Substitutions in an antibody Fv directed at a DUF1876 protein

The target was a DUF1876 domain-containing protein from Euzebyales, possibly a single domain of it. Its site spanned two strands, a polar loop and a neighboring helix.

Target sequence: MAETKTWTAEVVLEETADHTDATVTLRTGDAECTARGAARRNPHDPNVPRIGEELATARALTELSSKLLEESAKILENHVGHPVKLTR

Starting heavy and light chains: VH: EVQLQQSGAELVKPGASVKISCKASGYTSTNANINWVKQSRGKSLEWIGYIYPGSGATNYNQRFKGKATLTVDKSSSTAYIQLNSLTSEDSAVYYCAREKYPYPIGMEYWGQGTSVTVSS VL: DIVMTQTTSSLSASLGDRVTISCRASQDIIRQVNWYQQKPDGTVKLLLYYSFLLHSGVPSRFSGSGSGTDYSLTISNLEPEDIATYYCQQDDGTVYTFGGGTKLEIK

The predicted pose of the binder on its target:
Amino acid sequence: MAETKTWTAEVVLEETADHTDATVTLRTGDAECTARGAARRNPHDPNVPRIGEELATARALTELSSKLLEESAKILENHVGHPVKLTR
Amino acid sequence: EVQLQQSGAELVKPGASVKISCKASGYTSTNANINWVKQSRGKSLEWIGYIYPGSGATNYNQRFKGKATLTVDKSSSTAYIQLNSLTSEDSAVYYCAREKYPYPIGMEYWGQGTSVTVSS
Amino acid sequence: DIVMTQTTSSLSASLGDRVTISCRASQDIIRQVNWYQQKPDGTVKLLLYYSFLLHSGVPSRFSGSGSGTDYSLTISNLEPEDIATYYCQQDDGTVYTFGGGTKLEIK
């Protein structure tokens, strides 16, 4: 019998003339982890919003992944009593 | 490969004007922003502004409004900076630098720099 | 304007060393930091963009990190050609600004 735990991620996008900002919030039960990403564009070129949306989101998700690794390493460090480095 | 070639060194008197050129060669896009950067002797890099070749639109550092005028000649792939009412404070090396196109990231290509010396 | 601060103006290191150059922004810039190398002859090259992304043709011994206001450039296994001044620059704002530079000398 498998037990299921669900974590939810929400991506909020803000668009300006010259960049897109992404904020990703991962809810892990009663806590959350937030990361941001940004993508610049030339404001004088024709706008293709999807490019900035995907790039900023990808960059936010990459940062979120790094924060989760750091959190996991801190938890393990507390259990083993010395610094550790986790790899993907 | 894109190369940015700047015009030669300038020795000028206070109150004069100079115009520095920055010619792109190689495989180029005409719409990448062309930035201009000042570096006084022994000092940091200071952003002056950029020009968008597609329309000639400019974005200036407030510090350089009235001092610097950016223009572009699309037919020759050449950008220009004109510096007016020169004083000894304007003595510096001036670089042009082109942002990556079509999606801007950093200043990807740099000219060799142009030395301007304002002597009393 | 967003102020970029490089508190260390010069560093000396030996060939093969690993060095870290720091840059602090006056506000959160969401990793919108570029790093440049200026050789003694004045030649300027882009090394890194978006804090940690390696520009084409740049050796992998260059790396970047940071988030929020604190950023760094790391050079591992120093080589003679790494004698240069290193600048951070932010492009989060409409006005771009540079750090004061960190001069790297090899003893």
């Amino acid at each position: 019998m498998a037990e299921t735990k669900t974590w939810t991620a929400e991506v909020v996008l803000e668009e300006t003339a010259d960049h897109t900002d992404a904020t990703v919030t991962l809810r892990t039960g009663d806590a959350e982890c937030t990361a941001r990403g940004a993508a610049r564009r030339n404001p004088h070129d024709p706008n293709v919003p999807r490019i900035g949306e995907e790039l900023a989101t990808a960059r936010a998700l990459t940062e979120l992944s790094s924060k989760l690794l750091e959190e996991s390493a801190k938890i393990l460090e507390n259990h083993v009593g010395h610094p550790v480095k986790l790899t993907r | 490969e894109v190369q940015l070639q700047q015009s030669g060194a300038e020795l000028v008197k206070p109150g004069a004007s100079v115009k520095i050129s920055c010619k792109a060669s190689g495989y180029t896009s005409t719409n990448a922003n062309i930035n201009w950067v000042k570096q006084s002797r022994g000092k940091s890099l200071e952003w002056i502004g950029y020009i968008y070749p597609g329309s000639g639109a400019t974005n200036y550092n407030q510090r350089f409004k009235g001092k610097a005028t950016l223009t572009v000649d699309k037919s020759s792939s050449t950008a220009y900076i004109q510096l007016n009412s020169l004083t000894s404070e304007d003595s510096a090396v001036y670089y042009c630098a082109r942002e990556k196109y079509p999606y801007p990231i950093g200043m990807e290509y740099w000219g060799q720099g142009t030395s301007v010396t304002v002597s009393s | 304007d967003i102020v970029m601060t490089q508190t260390t103006s010069s560093l000396s290191a030996s060939l093969g060393d690993r060095v870290t150059i720091s840059c602090r922004a006056s506000q959160d810039i969401i990793r919108q930091v570029n790093w440049y190398q200026q050789k003694p002859d004045g030649t300027v090259k882009l090394l890194l963009y978006y804090s940690f992304l390696l520009h084409s043709g740049v050796p992998s011994r260059f790396s970047g990190s940071g988030s929020g206001t604190d950023y760094s450039l790391t050079i591992s296994n120093l080589e003679p050609e790494d004698i240069a001044t290193y600048y951070c620059q932010q492009d989060d704002g409409t006005v771009y600004t540079f750090g004061g530079g960190t001069k790297l000398e090899i003893k």

All structures and binding effects described here were inferred by computation, and none was observed experimentally. Binder residues are labelled heavy or light and numbered sequentially along each chain; unlabelled residues belong to the target. Each candidate was built from and compared with the working design, the best so far.

1. The first candidate had glycine in place of heavy Asn33 (CDR-H1), which hydrogen-bonded to Asn42, and leucine in place of light Ile30 (CDR-L1), which lay against Arg36, Gly37 and Ala38. Predicted affinity fell sharply. No reliable complex emerged, so any role for the missing amide or altered branching remained conjecture.

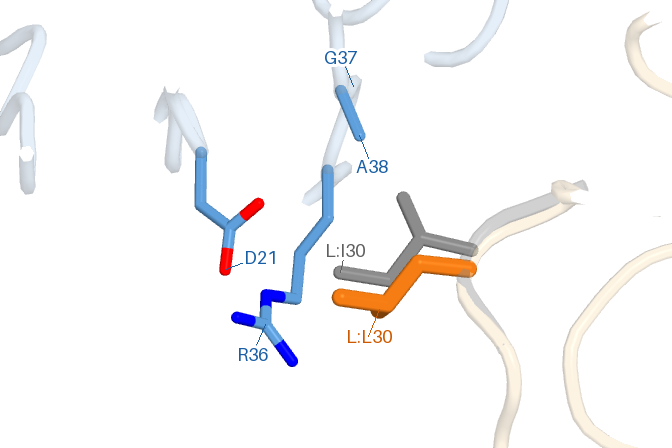
Leucine in place of light Ile30, overlaid on the earlier pose near Arg36 to Ala38, with the old side chain gray, the new orange and target residues blue. Each close-up shows one of several predicted models, with close polar atoms joined by dashes; some don't hold up in repeat predictions, and the text doesn't count them.

2. Asparagine was put in place of heavy Tyr52 (CDR-H2), which touched Asn42 and hydrogen-bonded to Asp45 and the His44 backbone, and tyrosine in place of light Asp92 (CDR-L3), which grazed His19. The pair was computed to be unfavorable. Light Tyr92 gained hydrogen bonds to His19, Asp21 and Arg40, but heavy Asn52 only rested against His44. Losses on the target loop probably outweighed the gains.

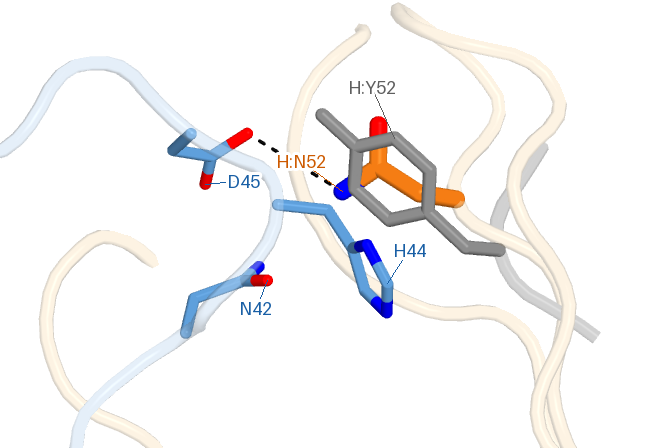
Asparagine in place of heavy Tyr52, beside Asn42, His44 and Asp45.

3. Serine went in place of heavy Asn31 (CDR-H1), marginally touching Asn42 and Asp45, and asparagine in place of heavy Ala57 (CDR-H2), which sat against His44. A large fall in predicted affinity followed. The binding mode became uncertain, and the modest original contacts did not explain why.

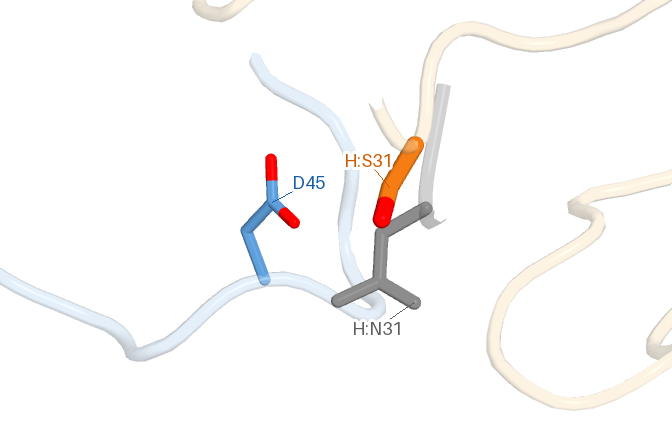
Serine in place of heavy Asn31, near Asp45.

4. Leucine in place of light Ile30, over Arg36 to Ala38, was combined with valine in place of light Phe52 (CDR-L2), which had no consistent contact. Predicted affinity fell. The leucine missed Gly37, the valine made no lasting contact, and heavy Tyr103 lost Leu55 and its bond to the Arg40 backbone. Isoleucine's branching may have fitted the strand better.

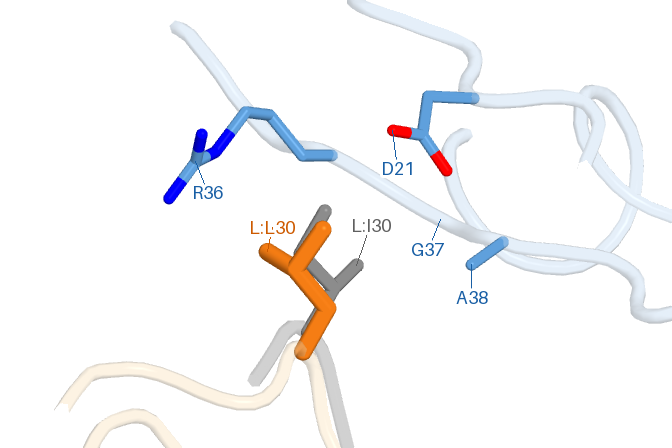
Leucine in place of light Ile30, with Asp21 and Arg36 to Ala38.

5. This candidate had threonine in place of heavy Tyr52, the partner of Asn42, His44 and Asp45, and phenylalanine in place of heavy Tyr103 (CDR-H3), which contacted Ala39 to Arg41, Ile51 and Leu55 and bonded to the Arg40 backbone. It was computed to be unfavorable. Threonine scarcely reached the loop, while phenylalanine kept only Ala39, Ile51 and Leu55. Both tyrosines' hydrogen bonds were gone, a plausible cause.

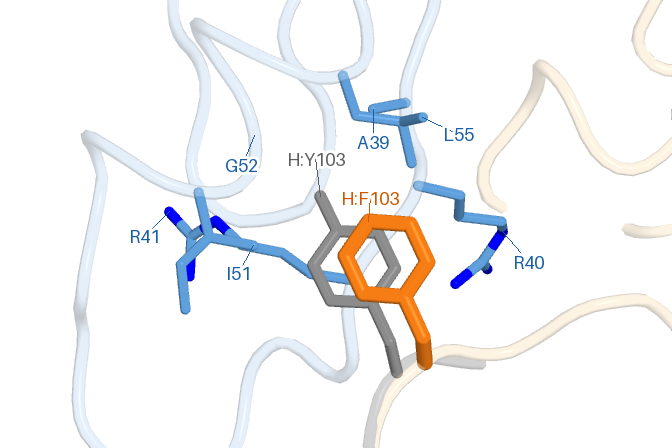
Phenylalanine in place of heavy Tyr103, among Ala39 to Arg41, Ile51 and Leu55.

6. In CDR-L2, asparagine stood in place of light Tyr50, which leaned on Arg59 and bonded to the Ala38 backbone, and isoleucine in place of the noncontacting light Phe52. Predicted affinity dropped steeply, leaving no dependable model of the complex. Asparagine may have been too short to span strand and helix.

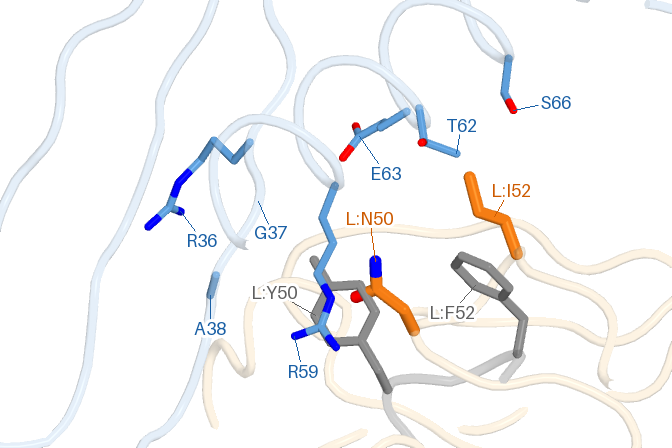
Asparagine in place of light Tyr50 and isoleucine in place of light Phe52, near Ala38, Arg59 and Thr62.

7. Serine was tried in place of light Tyr50, removing the ring beside Ala38 and Arg59, with tryptophan in place of light Asp92, at the edge of His19. The computed effect was unfavorable. Tryptophan lay against His19 and its backbone bonded to His19 and Arg40, but serine made no stable contact and several heavy-chain hydrogen bonds disappeared. The new ring apparently could not compensate.

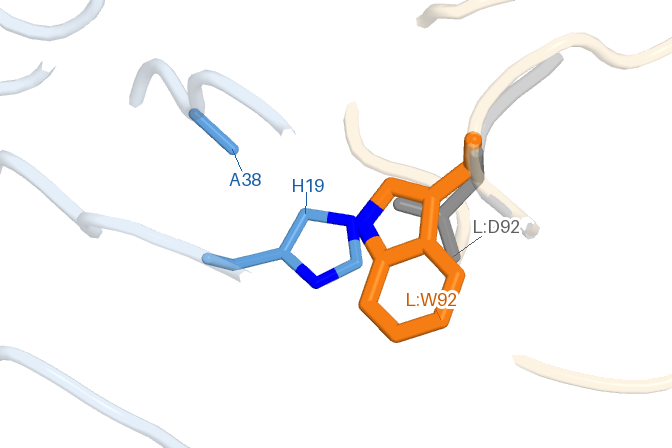
Tryptophan in place of light Asp92 near His19 and Ala38, with the old binder overlaid on the new pose.

8. Lysine in place of heavy Tyr52, which bonded to His44 and Asp45, accompanied glutamate in place of light Asp92, which brushed His19. Predicted affinity fell heavily. Lysine formed a salt bridge with Asp45 and glutamate bonded to His19, yet heavy Asn33 lost its bond to Asn42 and heavy Tyr50 left His44. Charge pairing seemed a poor replacement for that network.

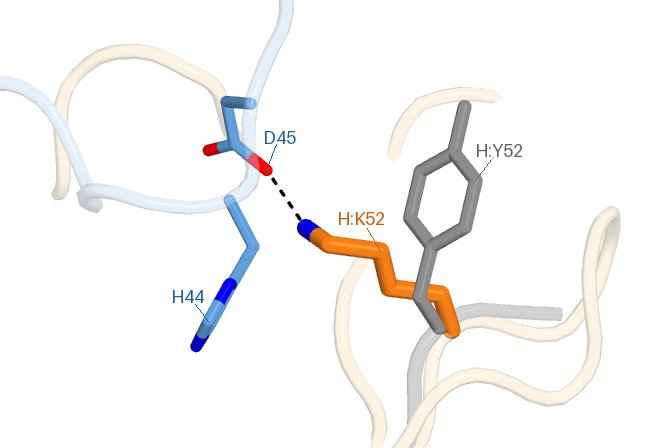
Lysine in place of heavy Tyr52 near His44 and Asp45, with the old binder overlaid on the new pose.

9. In CDR-H3, methionine went in place of heavy Pro102, which skimmed Asp45, and aspartate in place of heavy Pro104, which rested on Arg40 to Asn42. Predicted affinity rose. Both made backbone-to-backbone hydrogen bonds, methionine with Asn42 and aspartate with Arg40, and aspartate formed a salt bridge with Arg59. Proline lacks a backbone NH, so its removal probably helped the loop pair with the target. This became the working design.

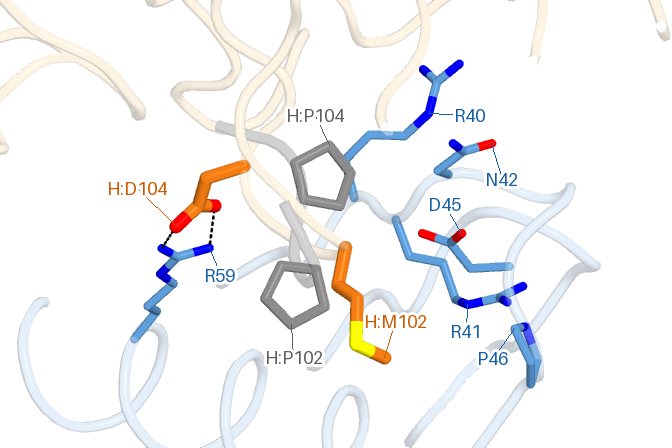
Aspartate in place of heavy Pro104 and methionine in place of heavy Pro102, near Arg40, Asn42 and Arg59.

10. Arginine was placed at heavy Tyr101 (CDR-H3), which lightly touched Asp45, and glutamine in place of light Ile30, which covered Asp21 and Arg36 to Ala38. The combination was computed to be strongly unfavorable. The binder shifted, and neither new residue held a contact. Losing a nonpolar patch, or adding positive charge near an arginine-rich site, could have been responsible.

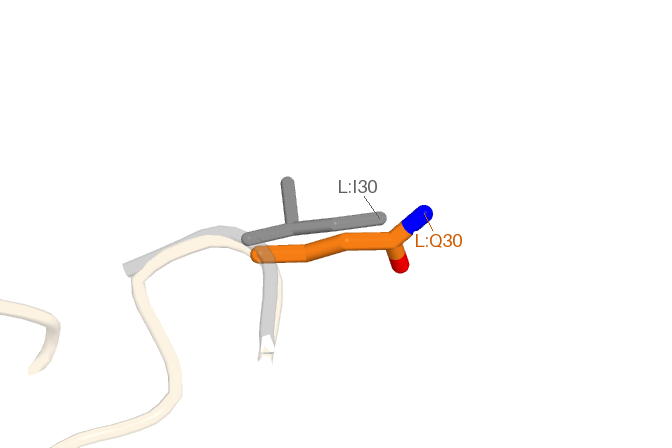
Glutamine in place of light Ile30, with the old binder overlaid on the new pose and no target residue close enough to draw.

11. CDR-L3 received tyrosine in place of light Asp92, whose backbone bonded to Arg40, and serine in place of light Thr94, only just touching Arg40. The result was computed to be favorable, and both substitutions were carried forward. Tyrosine lay across His19 and Asp21 and hydrogen-bonded to Asp21, while serine stayed peripheral. These contacts supported the idea that candidate 2 had suffered from its heavy-chain substitution.

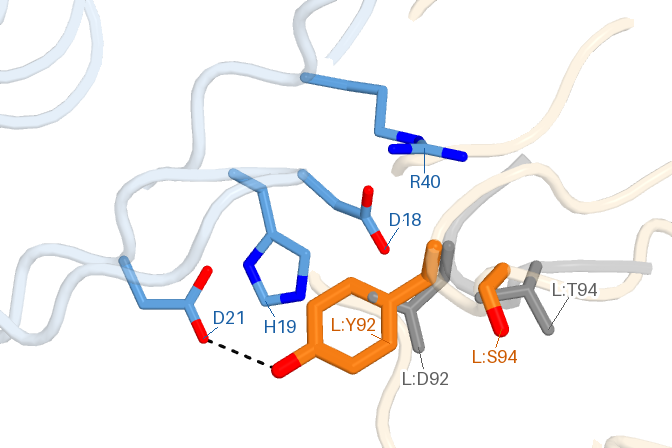
Tyrosine in place of light Asp92 and serine in place of light Thr94, near Asp18, His19, Asp21 and Arg40.

12. Next came asparagine in place of light Tyr92, the partner of His19 and Asp21, and methionine in place of light Gly93, whose backbone bonded to Arg40. Predicted affinity declined. Both new residues made only glancing contact, although light Ser94 gained bonds to Asp18 and Arg40. Losing the ring or glycine's flexibility probably loosened the fit.

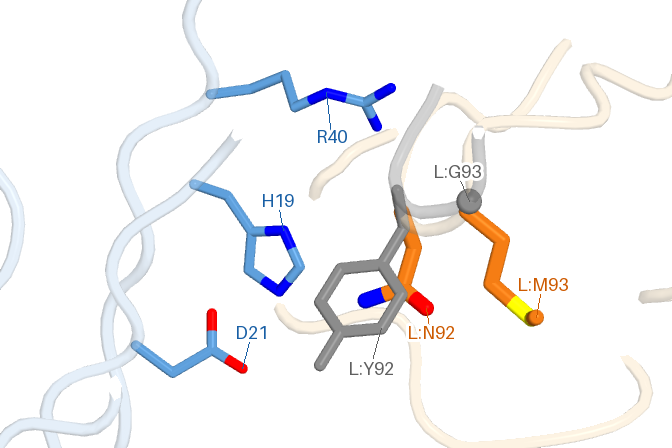
Asparagine in place of light Tyr92 and methionine in place of light Gly93, near His19, Asp21 and Arg40.

13. CDR-H2 received glutamine in place of heavy Tyr50, which touched and bonded to His44, and threonine in place of heavy Tyr52, which bonded to His44 and Asp45. The fall in predicted affinity was large. Glutamine bonded to Asn42 instead, and threonine hardly met the loop. His44 had lost both aromatic partners, the likely cause.

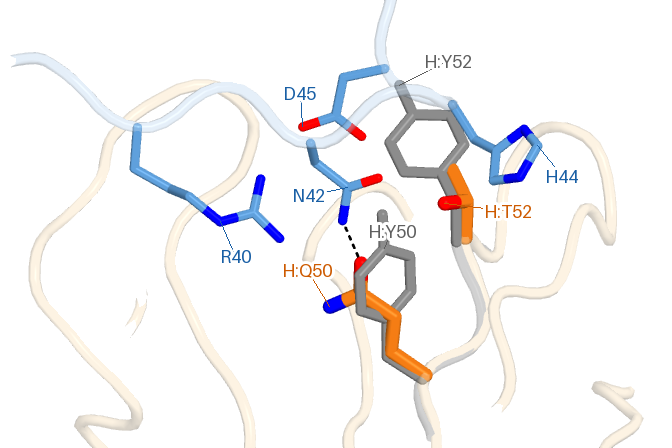
Glutamine in place of heavy Tyr50 and threonine in place of heavy Tyr52 near Asn42, His44 and Asp45, with the old binder overlaid on the new pose.

14. Methionine in place of heavy Tyr52, on Asn42, His44 and Asp45, was paired with phenylalanine in place of heavy Tyr103, which lay between strand and helix and now bonded to the Gly52 backbone. This was computed to be highly unfavorable. Both kept some packing but neither made hydrogen bonds; heavy Tyr50 also left His44, and heavy Asp104 lost its Arg40 bond. Nonpolar bulk alone seemed insufficient.

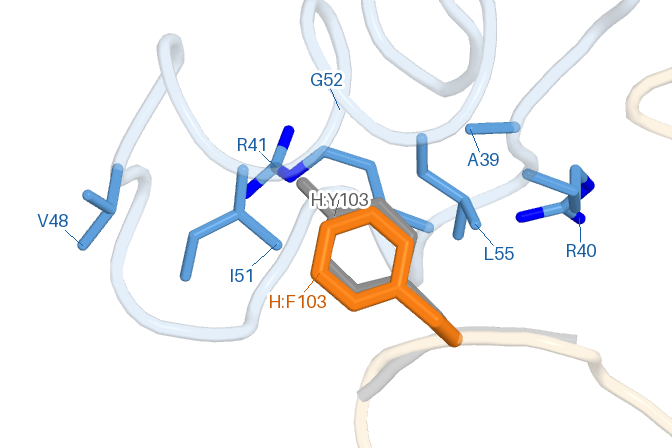
Phenylalanine in place of heavy Tyr103, among Arg40, Arg41, Ile51, Gly52 and Leu55.

15. Glycine was put in place of heavy Met102, backbone-bonded to Asn42, and leucine in place of light Gln32 (CDR-L1), which touched Ala38. Predicted affinity rose, and both entered the working design. Glycine retained only faint contacts, whereas leucine met Ala38 and Arg40. A nonpolar side chain may have suited alanine and arginine's aliphatic stem, though glycine's flexibility could also have helped.

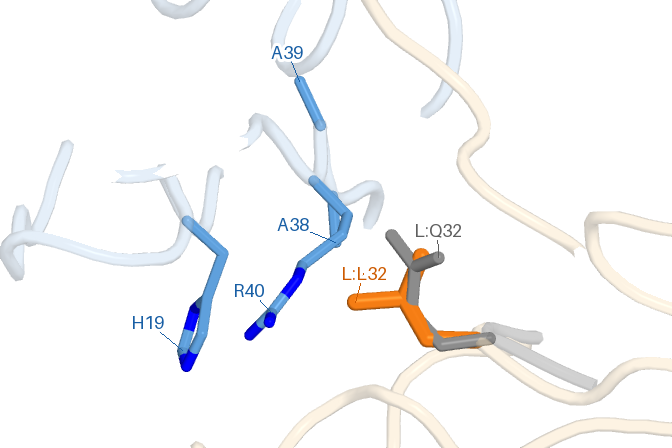
Leucine in place of light Gln32, near His19, Ala38 and Arg40.

16. Arginine went in place of heavy Tyr50, bonded to His44, and glutamine in place of light Tyr50, resting against Arg59. Down went the predicted affinity. Glutamine bonded to Arg59 and arginine to Asn42, but the arginine also approached Arg40, and heavy Asn33 and heavy Tyr52 lost their bonds to Asn42 and Asp45, respectively. Repulsion and the missing rings were plausible causes.

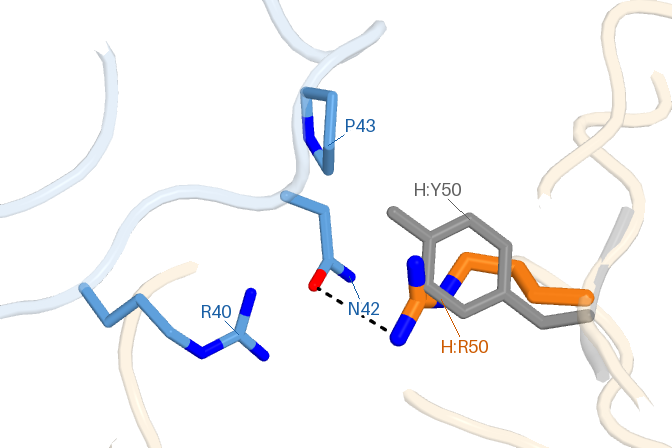
Arginine in place of heavy Tyr50 near Arg40, Asn42 and Pro43, with the old binder overlaid on the new pose.

17. This candidate had histidine in place of heavy Tyr101, which grazed Asp45, and phenylalanine in place of heavy Ile105 (CDR-H3), which lay against Arg40 and Arg41. Predicted affinity was essentially unchanged, and neither was kept. Histidine remained marginal; phenylalanine added Asn42, but heavy Tyr103 lost Ala39 and Gly52. Gains and losses apparently cancelled.

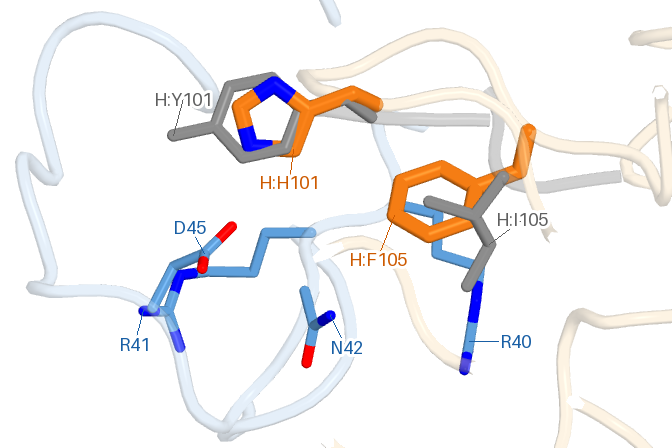
Phenylalanine in place of heavy Ile105 and histidine in place of heavy Tyr101, near Arg40 to Asn42 and Asp45.

Candidate 15 was the best overall, with a confidently modelled interface and predicted affinity far above the start. It differed by heavy Gly102 and Asp104 and light Leu32, Tyr92 and Ser94.

Final heavy and light chains: VH: EVQLQQSGAELVKPGASVKISCKASGYTSTNANINWVKQSRGKSLEWIGYIYPGSGATNYNQRFKGKATLTVDKSSSTAYIQLNSLTSEDSAVYYCAREKYGYDIGMEYWGQGTSVTVSS VL: DIVMTQTTSSLSASLGDRVTISCRASQDIIRLVNWYQQKPDGTVKLLLYYSFLLHSGVPSRFSGSGSGTDYSLTISNLEPEDIATYYCQQDYGSVYTFGGGTKLEIK

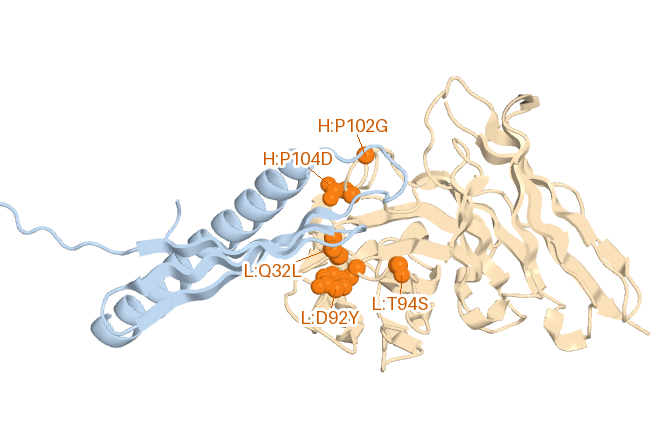
The final complex, with the target pale blue, the binder pale orange and side chains that differ from the start as orange spheres.

Because substitutions came in pairs, preferences at single positions remained inferences. On the Asn42 to Asp45 loop, the predictions favored hydrogen-bonding aromatics at heavy Tyr50 and heavy Tyr52, supported by the amide of heavy Asn33. Between strand and helix, they favored heavy Tyr103 against Ile51 and Leu55, with acidic heavy Asp104 and aromatic light Tyr50 meeting Arg59. Along Arg36 to Arg41, they favored nonpolar light Ile30, light Leu32 and heavy Ile105, with backbone hydrogen bonds to Arg40. His19 and Asp21 suited the ring and hydroxyl of light Tyr92. Salt bridges from light Asp28 to Arg36 and light Arg31 to Glu63 appeared in both starting and final designs but went untested. The predictions argued against keeping both CDR-H3 prolines, adding positive charge near Arg40 or the target loop, and trading the well-seated tyrosines for smaller or purely nonpolar side chains.